Mutating a minibinder against a Streptomyces M23 peptidase domain

The surface covered by this binder belongs to a peptidase M23 domain-containing protein from Streptomyces. Its strands display hydrophobic side chains alongside threonines and a histidine, and the surrounding loops add arginines, tyrosines and more histidines. A 72-residue helical minibinder lay against this surface, mainly through its first helix. All structures and binding outcomes described here were computed, not measured.

Target sequence: MHTTTTFLLALLTLWPVGPPPPDVVRGWHPPAGPYAPGHRGVDLAAPEGTTVLAPAAGTVTFAGPVGGRGAVTLTLSGTGTPPLRTTFTPVTPLVKPGDRVPAGTPLARVSPGTHCPRTCLHWGLLRDRTYLDPLRLLHRSPSRLLPLRR

Starting binder: MKKKKEKKQEIEVENRFHLLEEILDSEPPNKKAEEIFEILEDLYDKFMEKPDEKIYKEIQKMEKELEKALKQ

Folding the sequences together gives this model.
Amino acid sequence: MHTTTTFLLALLTLWPVGPPPPDVVRGWHPPAGPYAPGHRGVDLAAPEGTTVLAPAAGTVTFAGPVGGRGAVTLTLSGTGTPPLRTTFTPVTPLVKPGDRVPAGTPLARVSPGTHCPRTCLHWGLLRDRTYLDPLRLLHRSPSRLLPLRR
Amino acid sequence: MKKKKEKKQEIEVENRFHLLEEILDSEPPNKKAEEIFEILEDLYDKFMEKPDEKIYKEIQKMEKELEKALKQ
């Protein structure tokens, strides 16, 4: 084998919306520097009422309102120290802080939000204070996902 | 007072701050909201260094002001 394959020890991961896999309507674009525009997650096409599923096993560490909209944060099991956290907004939570959930557990339903008139779900991923591309959770090639901002 | 309450507040505040960062990335440019968020950033840093009920209440107040700014 001429390539080194990196294995994720938490092998069960899935899209938080679908099936089928949703369109990525706005890709991950970390800010280039202070005050630069950017996007600390991805936006997924998802109609209001769509069920948001845990993309991997974890513990709910936040569920409630923030900035006038509902949100959920899930701290992922077996992802190192500090662990990965994944975030979802705008949503109406179906879970409470402290809940331990396997992958595929309904976490929330997509709710309307002022910043997402295109019926989208914001999905974030971070380790400690550093944002990462959430599509990495899926073992999908990030390069086959195109930025949708035009 | 109860240490469990302080831990719950720390977790809540930390998660709320990161969620606000993500929310503002998805909002149209809004100078009022940006000004309020700079205040929140300072309060967040102080709270995470040393949790304090007065700072926690000020964070809640400024988050309400941010919500107003995001609406109009």

Each variant was made by mutating the best binder so far, called the baseline, and was compared with it.

Upon mutation of Glu27 to Val, the complex was predicted to form about as readily, so the baseline stood. This loop glutamate had made a salt bridge with target Arg69, which valine only grazed. The bridge apparently contributed little, as is common for exposed charge pairs.

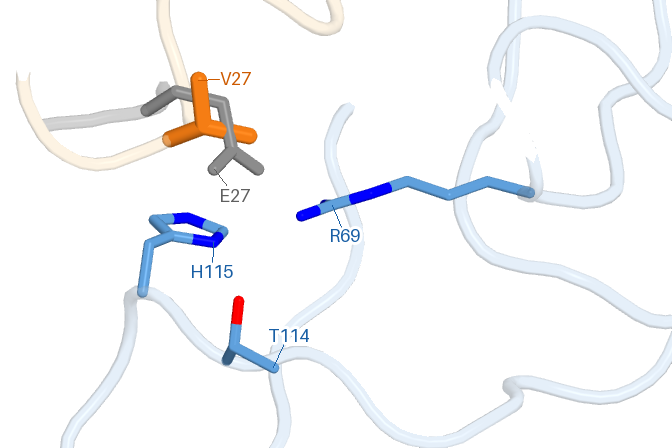
Glu27 to Val near target Arg69 and His115, with the old side chain gray, the new one orange and target residues blue. Here and below, any dashes link polar atoms that lie close in one sampled model; the text goes by what most predictions agree on, which may be fewer bonds.

The Ile11 to Met variant's modelled grip was no tighter or looser than before, and it was not kept. Neither side chain at this first-helix position made lasting contact with the target.

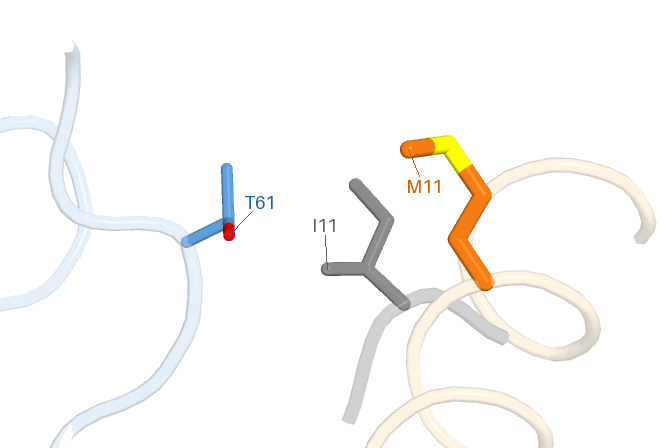
Ile11 to Met near target Thr61.

The Ile23 to Asp variant was predicted to be a severely compromised binder and was discarded. Isoleucine in the first helix had rested against target Val66 and Arg69, whereas the variant could not be placed reliably. Pushing a charge against a nonpolar surface probably carried a heavy cost.

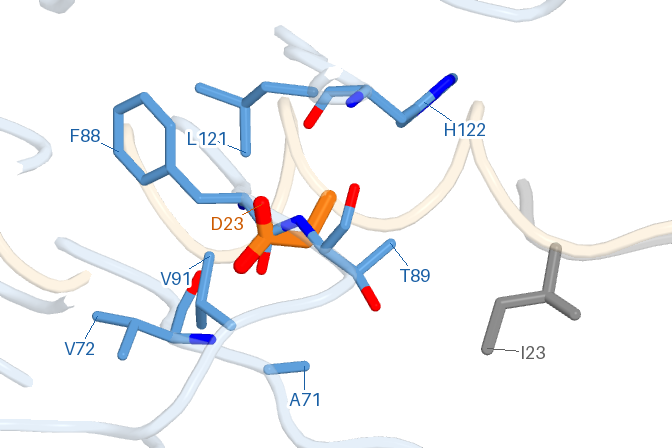
Ile23 to Asp, overlaid on the baseline pose, near target Ala71, Thr89 and His122.

Upon mutation of Leu19 to Tyr, the complex was predicted to form less readily, and leucine stayed. It had nestled among target Phe62, Val66, Ala71 and Thr87. Tyrosine kept those contacts, reached target Thr89, and hydrogen bonded to Thr73 and the backbone of Val72 and Phe88. However, its helix neighbours Glu22 and Ile23 lost their packing against target Thr87 and Val66, respectively. The larger ring seems to have gained contacts at their expense.

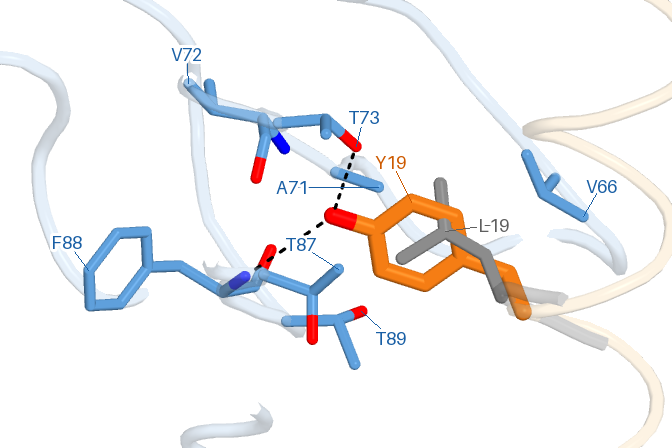
Leu19 to Tyr among target Val66, Ala71, Thr73 and Thr87.

With Leu19 to Tyr, Ser26 to Gln and Glu27 to Leu together, the predicted grip was far looser, and the set was dropped. The original residues had touched the target's Phe62 patch, His115 and Arg69, respectively, but no dependable arrangement emerged for the variant. Tyrosine alone had cost less, suggesting that the other mutations added to the damage.

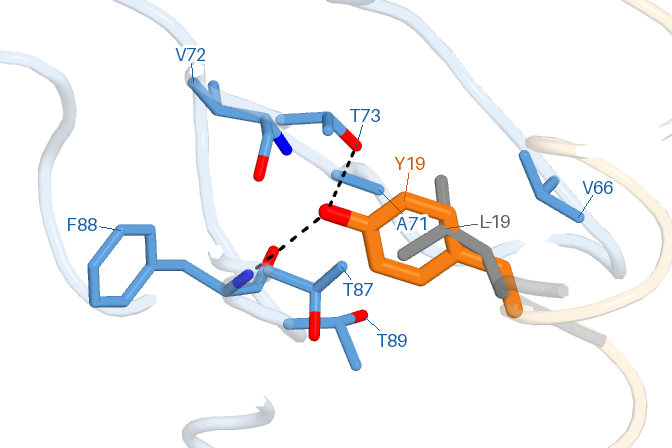
Leu19 to Tyr in the combined variant, near target Val66, Thr73 and Thr89.

The Glu22 to His variant behaved in the model as a compromised binder and was set aside. From the first helix, glutamate had hydrogen bonded to target Thr87 and His122 and leaned on Tyr131. Histidine kept the Thr87 bond and touched target Arg40 and His122, but lost the His122 bond and the Tyr131 contact. Its rigid ring may have been unable to satisfy both hydrogen-bond partners, and new contacts elsewhere with target Tyr35 did not compensate.

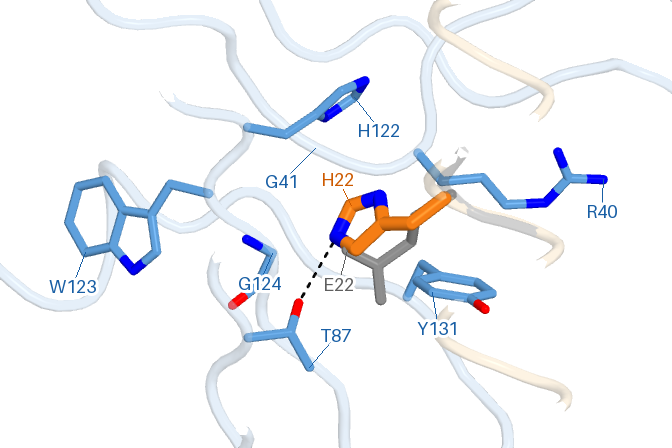
Glu22 to His near target Arg40, Thr87, His122 and Tyr131.

Upon mutation of Glu14 to Ala, Arg16 to Lys and Glu27 to Asn, the complex was predicted to form far less readily, and none was kept. The glutamates had paired with target Arg85 and Arg69, while binder Arg16 had covered target Phe62 and Val66 and bonded to the Pro65 backbone. The variant's position was uncertain, and no single mutation could be blamed.

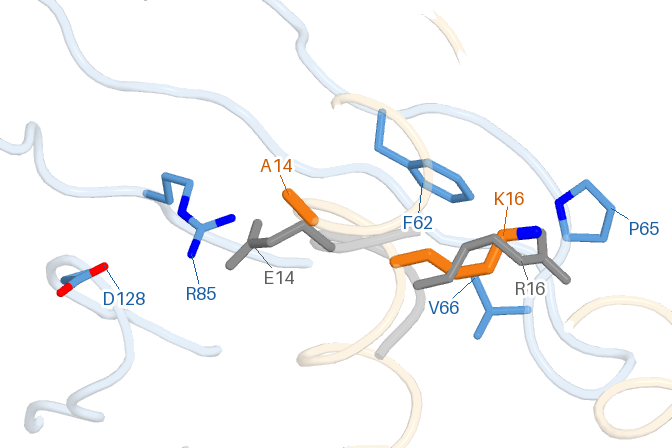
Arg16 to Lys and Glu14 to Ala near target Phe62, Pro65, Val66 and Arg85.

The variant combining Glu12 to Asp, His18 to Leu and Ser26 to Met had a looser predicted grip and was rejected. Position 12 made no stable contact either way. Leucine retained histidine's contact with target Leu126 but exchanged Arg129 for Tyr131, and methionine left target His115 for Thr114 and His122. Binder Glu21 traded its hydrogen bond to target Tyr131 for a salt bridge with Arg40, while binder Glu14 approached the like-charged target Asp128. These effects could not be separated.

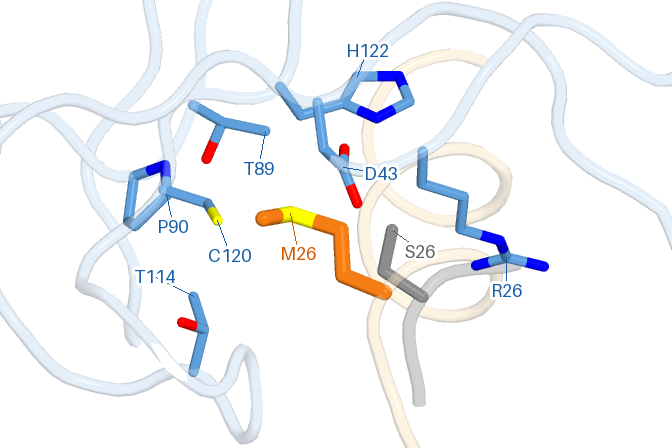
Ser26 to Met near target Pro90, Thr114 and His122.

The variant carrying Ile23 to Val, Glu63 to Gln and Glu67 to Gln was modelled as a compromised binder, leaving the baseline unchanged. In the third helix, position 67 still lay against target Gly67 and Gly68, and position 63 lost only a glancing contact. The shorter valine kept target Arg69 but no longer reached Val66, a plausible though unisolated cause.

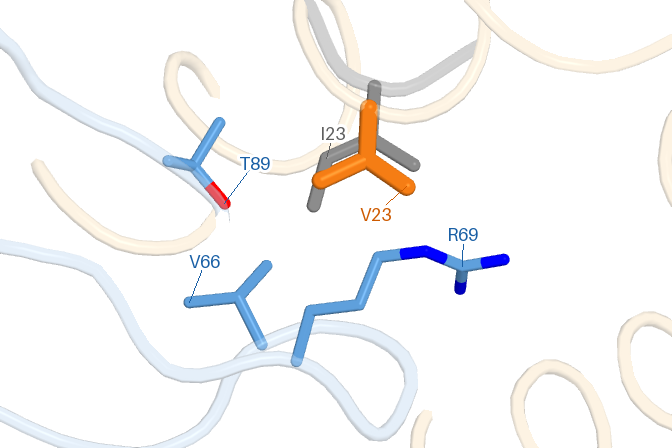
Ile23 to Val near target Val66, Arg69 and Thr89.

Upon mutation of Glu22 to Gln, the complex was predicted to form more readily, and this became the baseline. Glutamine preserved the hydrogen bonds to target Thr87 and His122, and binder Glu21 gained packing against target Tyr131. Unlike histidine, glutamine has glutamate's shape and reach, so it probably satisfied the same partners without the cost of burying a charge.

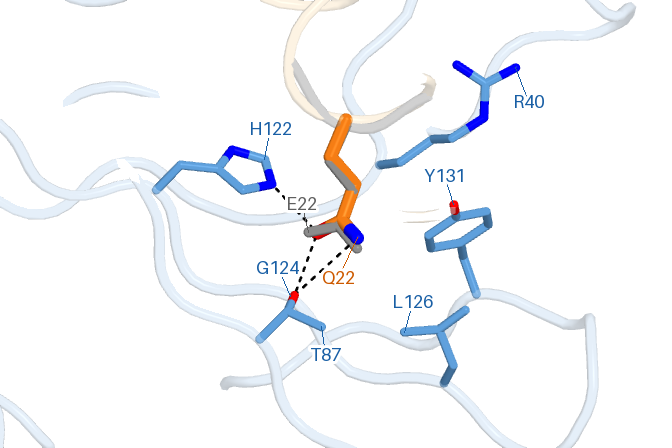
Glu22 to Gln near target Thr87, His122 and Tyr131.

The Glu38 to Lys variant's computed grip was about the same as before, so glutamate remained. Lysine gave up this second-helix position's contact with target Tyr35, which apparently mattered little.

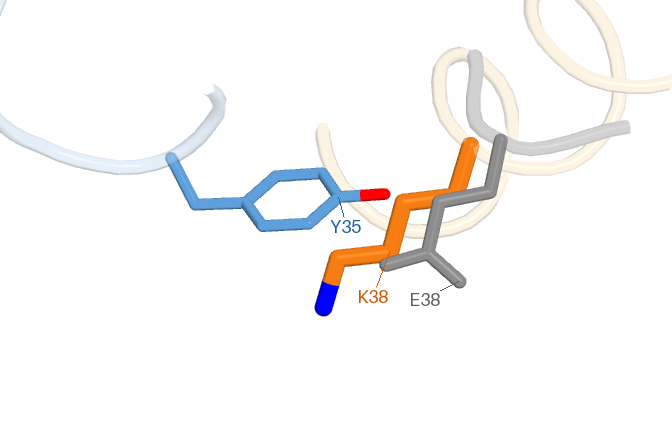
Glu38 to Lys near target Tyr35.

The Glu14 to Asp variant was predicted to be an improved binder and was carried forward along with Gln22. The salt bridge to target Arg85 persisted, and binder Asn15 gained a hydrogen bond to the backbone of target Thr61. Aspartate offers the same charge on a shorter side chain, which may have let this part of the first helix settle closer.

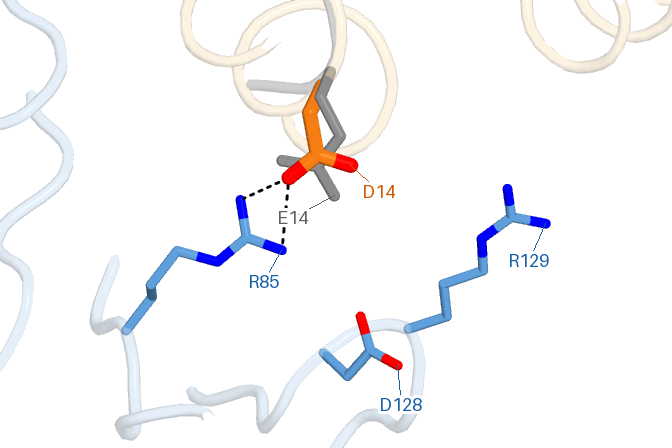
Glu14 to Asp near target Arg85, Asp128 and Arg129.

Upon mutation of His18 to Gln, the modelled complex formed less readily, and histidine was retained. Glutamine still touched target Leu126 and added a hydrogen bond to Tyr131, but lost histidine's packing against that tyrosine. A flat ring may suit this spot better than a flexible amide.

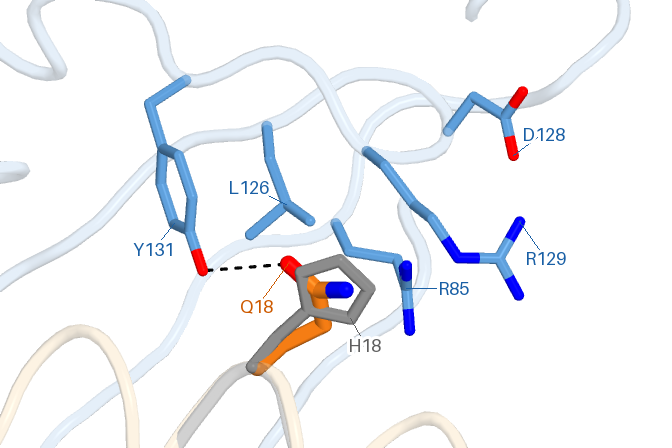
His18 to Gln near target Leu126, Arg129 and Tyr131.

With Ser26 to Gln, Pro28 to Thr and Tyr44 to Glu, the predicted grip was far looser, and the baseline stood. Serine had contacted target His115, the loop proline had brushed it, and the second-helix tyrosine had lain against target Arg129. No trustworthy complex was available to explain the loss. Both variants containing Gln26 had now fared very poorly, though neither isolated it.

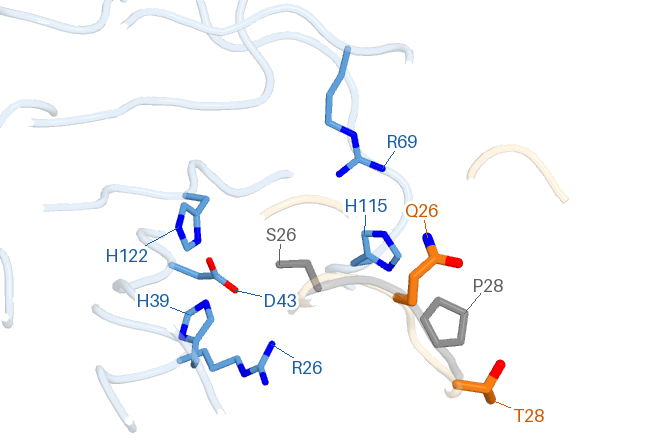
Ser26 to Gln and Pro28 to Thr, overlaid on the baseline pose, near target His115 and His122.

The Ser26 to Met variant behaved in the model as a binder equivalent to the baseline and was not adopted. Methionine gave up a backbone hydrogen bond to target His115 but touched both His115 and His122, while binder Tyr44 gained a hydrogen bond to target Arg129. The gains and losses seem to have cancelled.

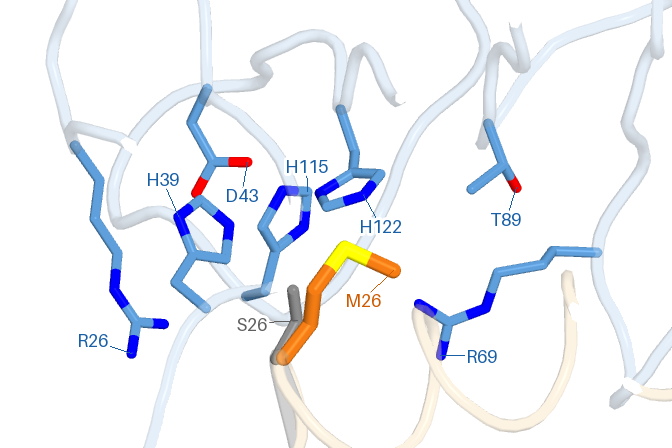
Ser26 to Met near target His115 and His122.

Upon mutation of Ile23 to Val, Pro28 to Val and Glu38 to Val, the complex was predicted to form far less readily, and the variant was discarded. Its placement was too uncertain to read contacts from. The proline and glutamate had only skimmed target His115 and Tyr35, so reduced packing at position 23 or a floppier loop without proline may have been responsible.

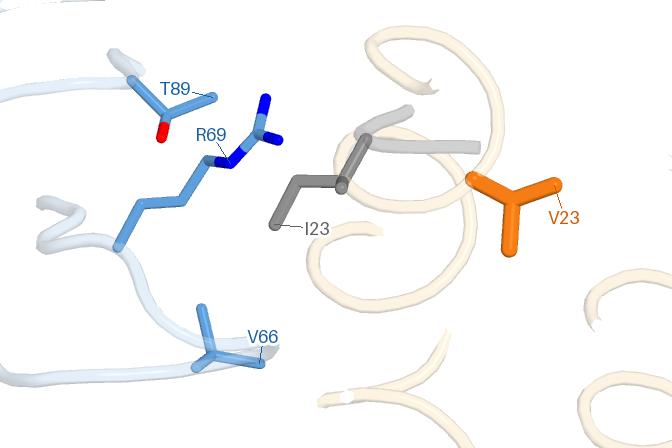
Ile23 to Val, overlaid on the baseline pose, near target Val66 and Arg69.

The variant with Glu21 to Arg, Ser26 to Met and Lys71 to Asn had a tighter predicted grip and became the baseline. Methionine moved from target His115 to Pro90 and His122, and asparagine in the third helix hydrogen bonded to target Arg69, where lysine had made no steady contact. Arginine lost glutamate's contacts with target Tyr131 and lay against Arg40 despite their like charges. Binder Asn15 switched a hydrogen bond from target Thr61 to Thr73, while binder Arg16 and His18 lost backbone-mediated bonds. Methionine alone had been neutral, so the gain presumably needed at least one other mutation, but the contacts did not reveal which.

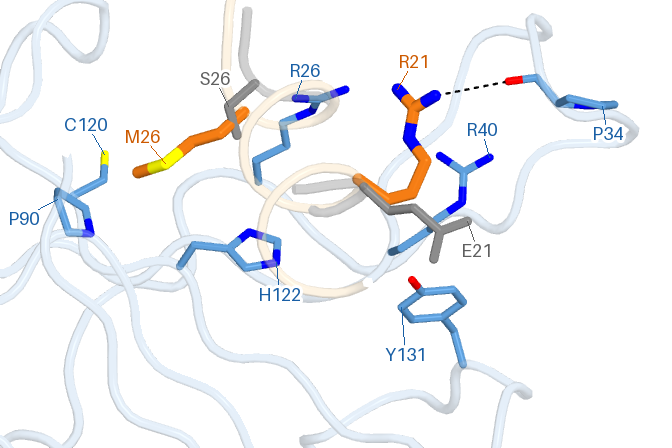
Ser26 to Met and Glu21 to Arg near target Arg40, Pro90, His122 and Tyr131.

This variant was the best overall, with a confidently modelled interface and far better predicted binding than the start. It carried Glu14 to Asp, Glu21 to Arg, Glu22 to Gln, Ser26 to Met and Lys71 to Asn.

Final binder: MKKKKEKKQEIEVDNRFHLLRQILDMEPPNKKAEEIFEILEDLYDKFMEKPDEKIYKEIQKMEKELEKALNQ

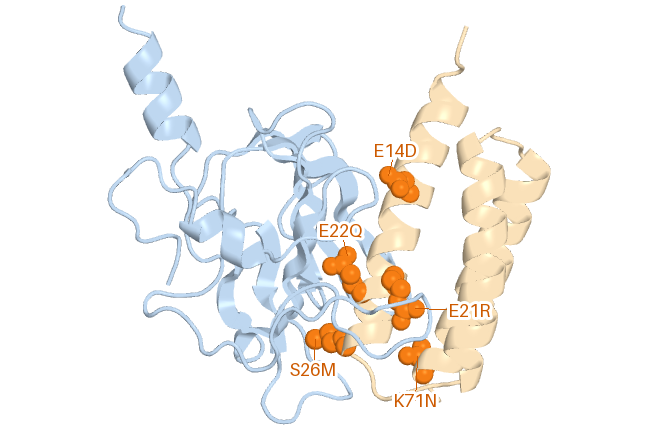
The final complex, with the target pale blue, the binder pale orange and the mutated side chains as orange spheres.

Overall, the predictions favored a binder whose first helix carried the interface with closely fitted side chains. They favored Leu19 and Ile23 on the hydrophobic patch around target Val66, a neutral amide at position 22 for target Thr87 and His122, a short acid at 14 for target Arg85, and histidine at 18 against target Leu126 and Tyr131. Arg21, Met26 and Asn71 were supported only as a set. Binder Asn15, Arg16, Leu20 and Asp25 also lined the interface but were never mutated alone, while positions 11, 27 and 38 tolerated the single mutations tried. The predictions disfavored an acid at 23, tyrosine at 19, histidine at 22 and glutamine at 18, and cast doubt on Val23 and Gln26. Extra hydrogen bonds did not rescue the mutations at 18 and 19, where existing packing was lost.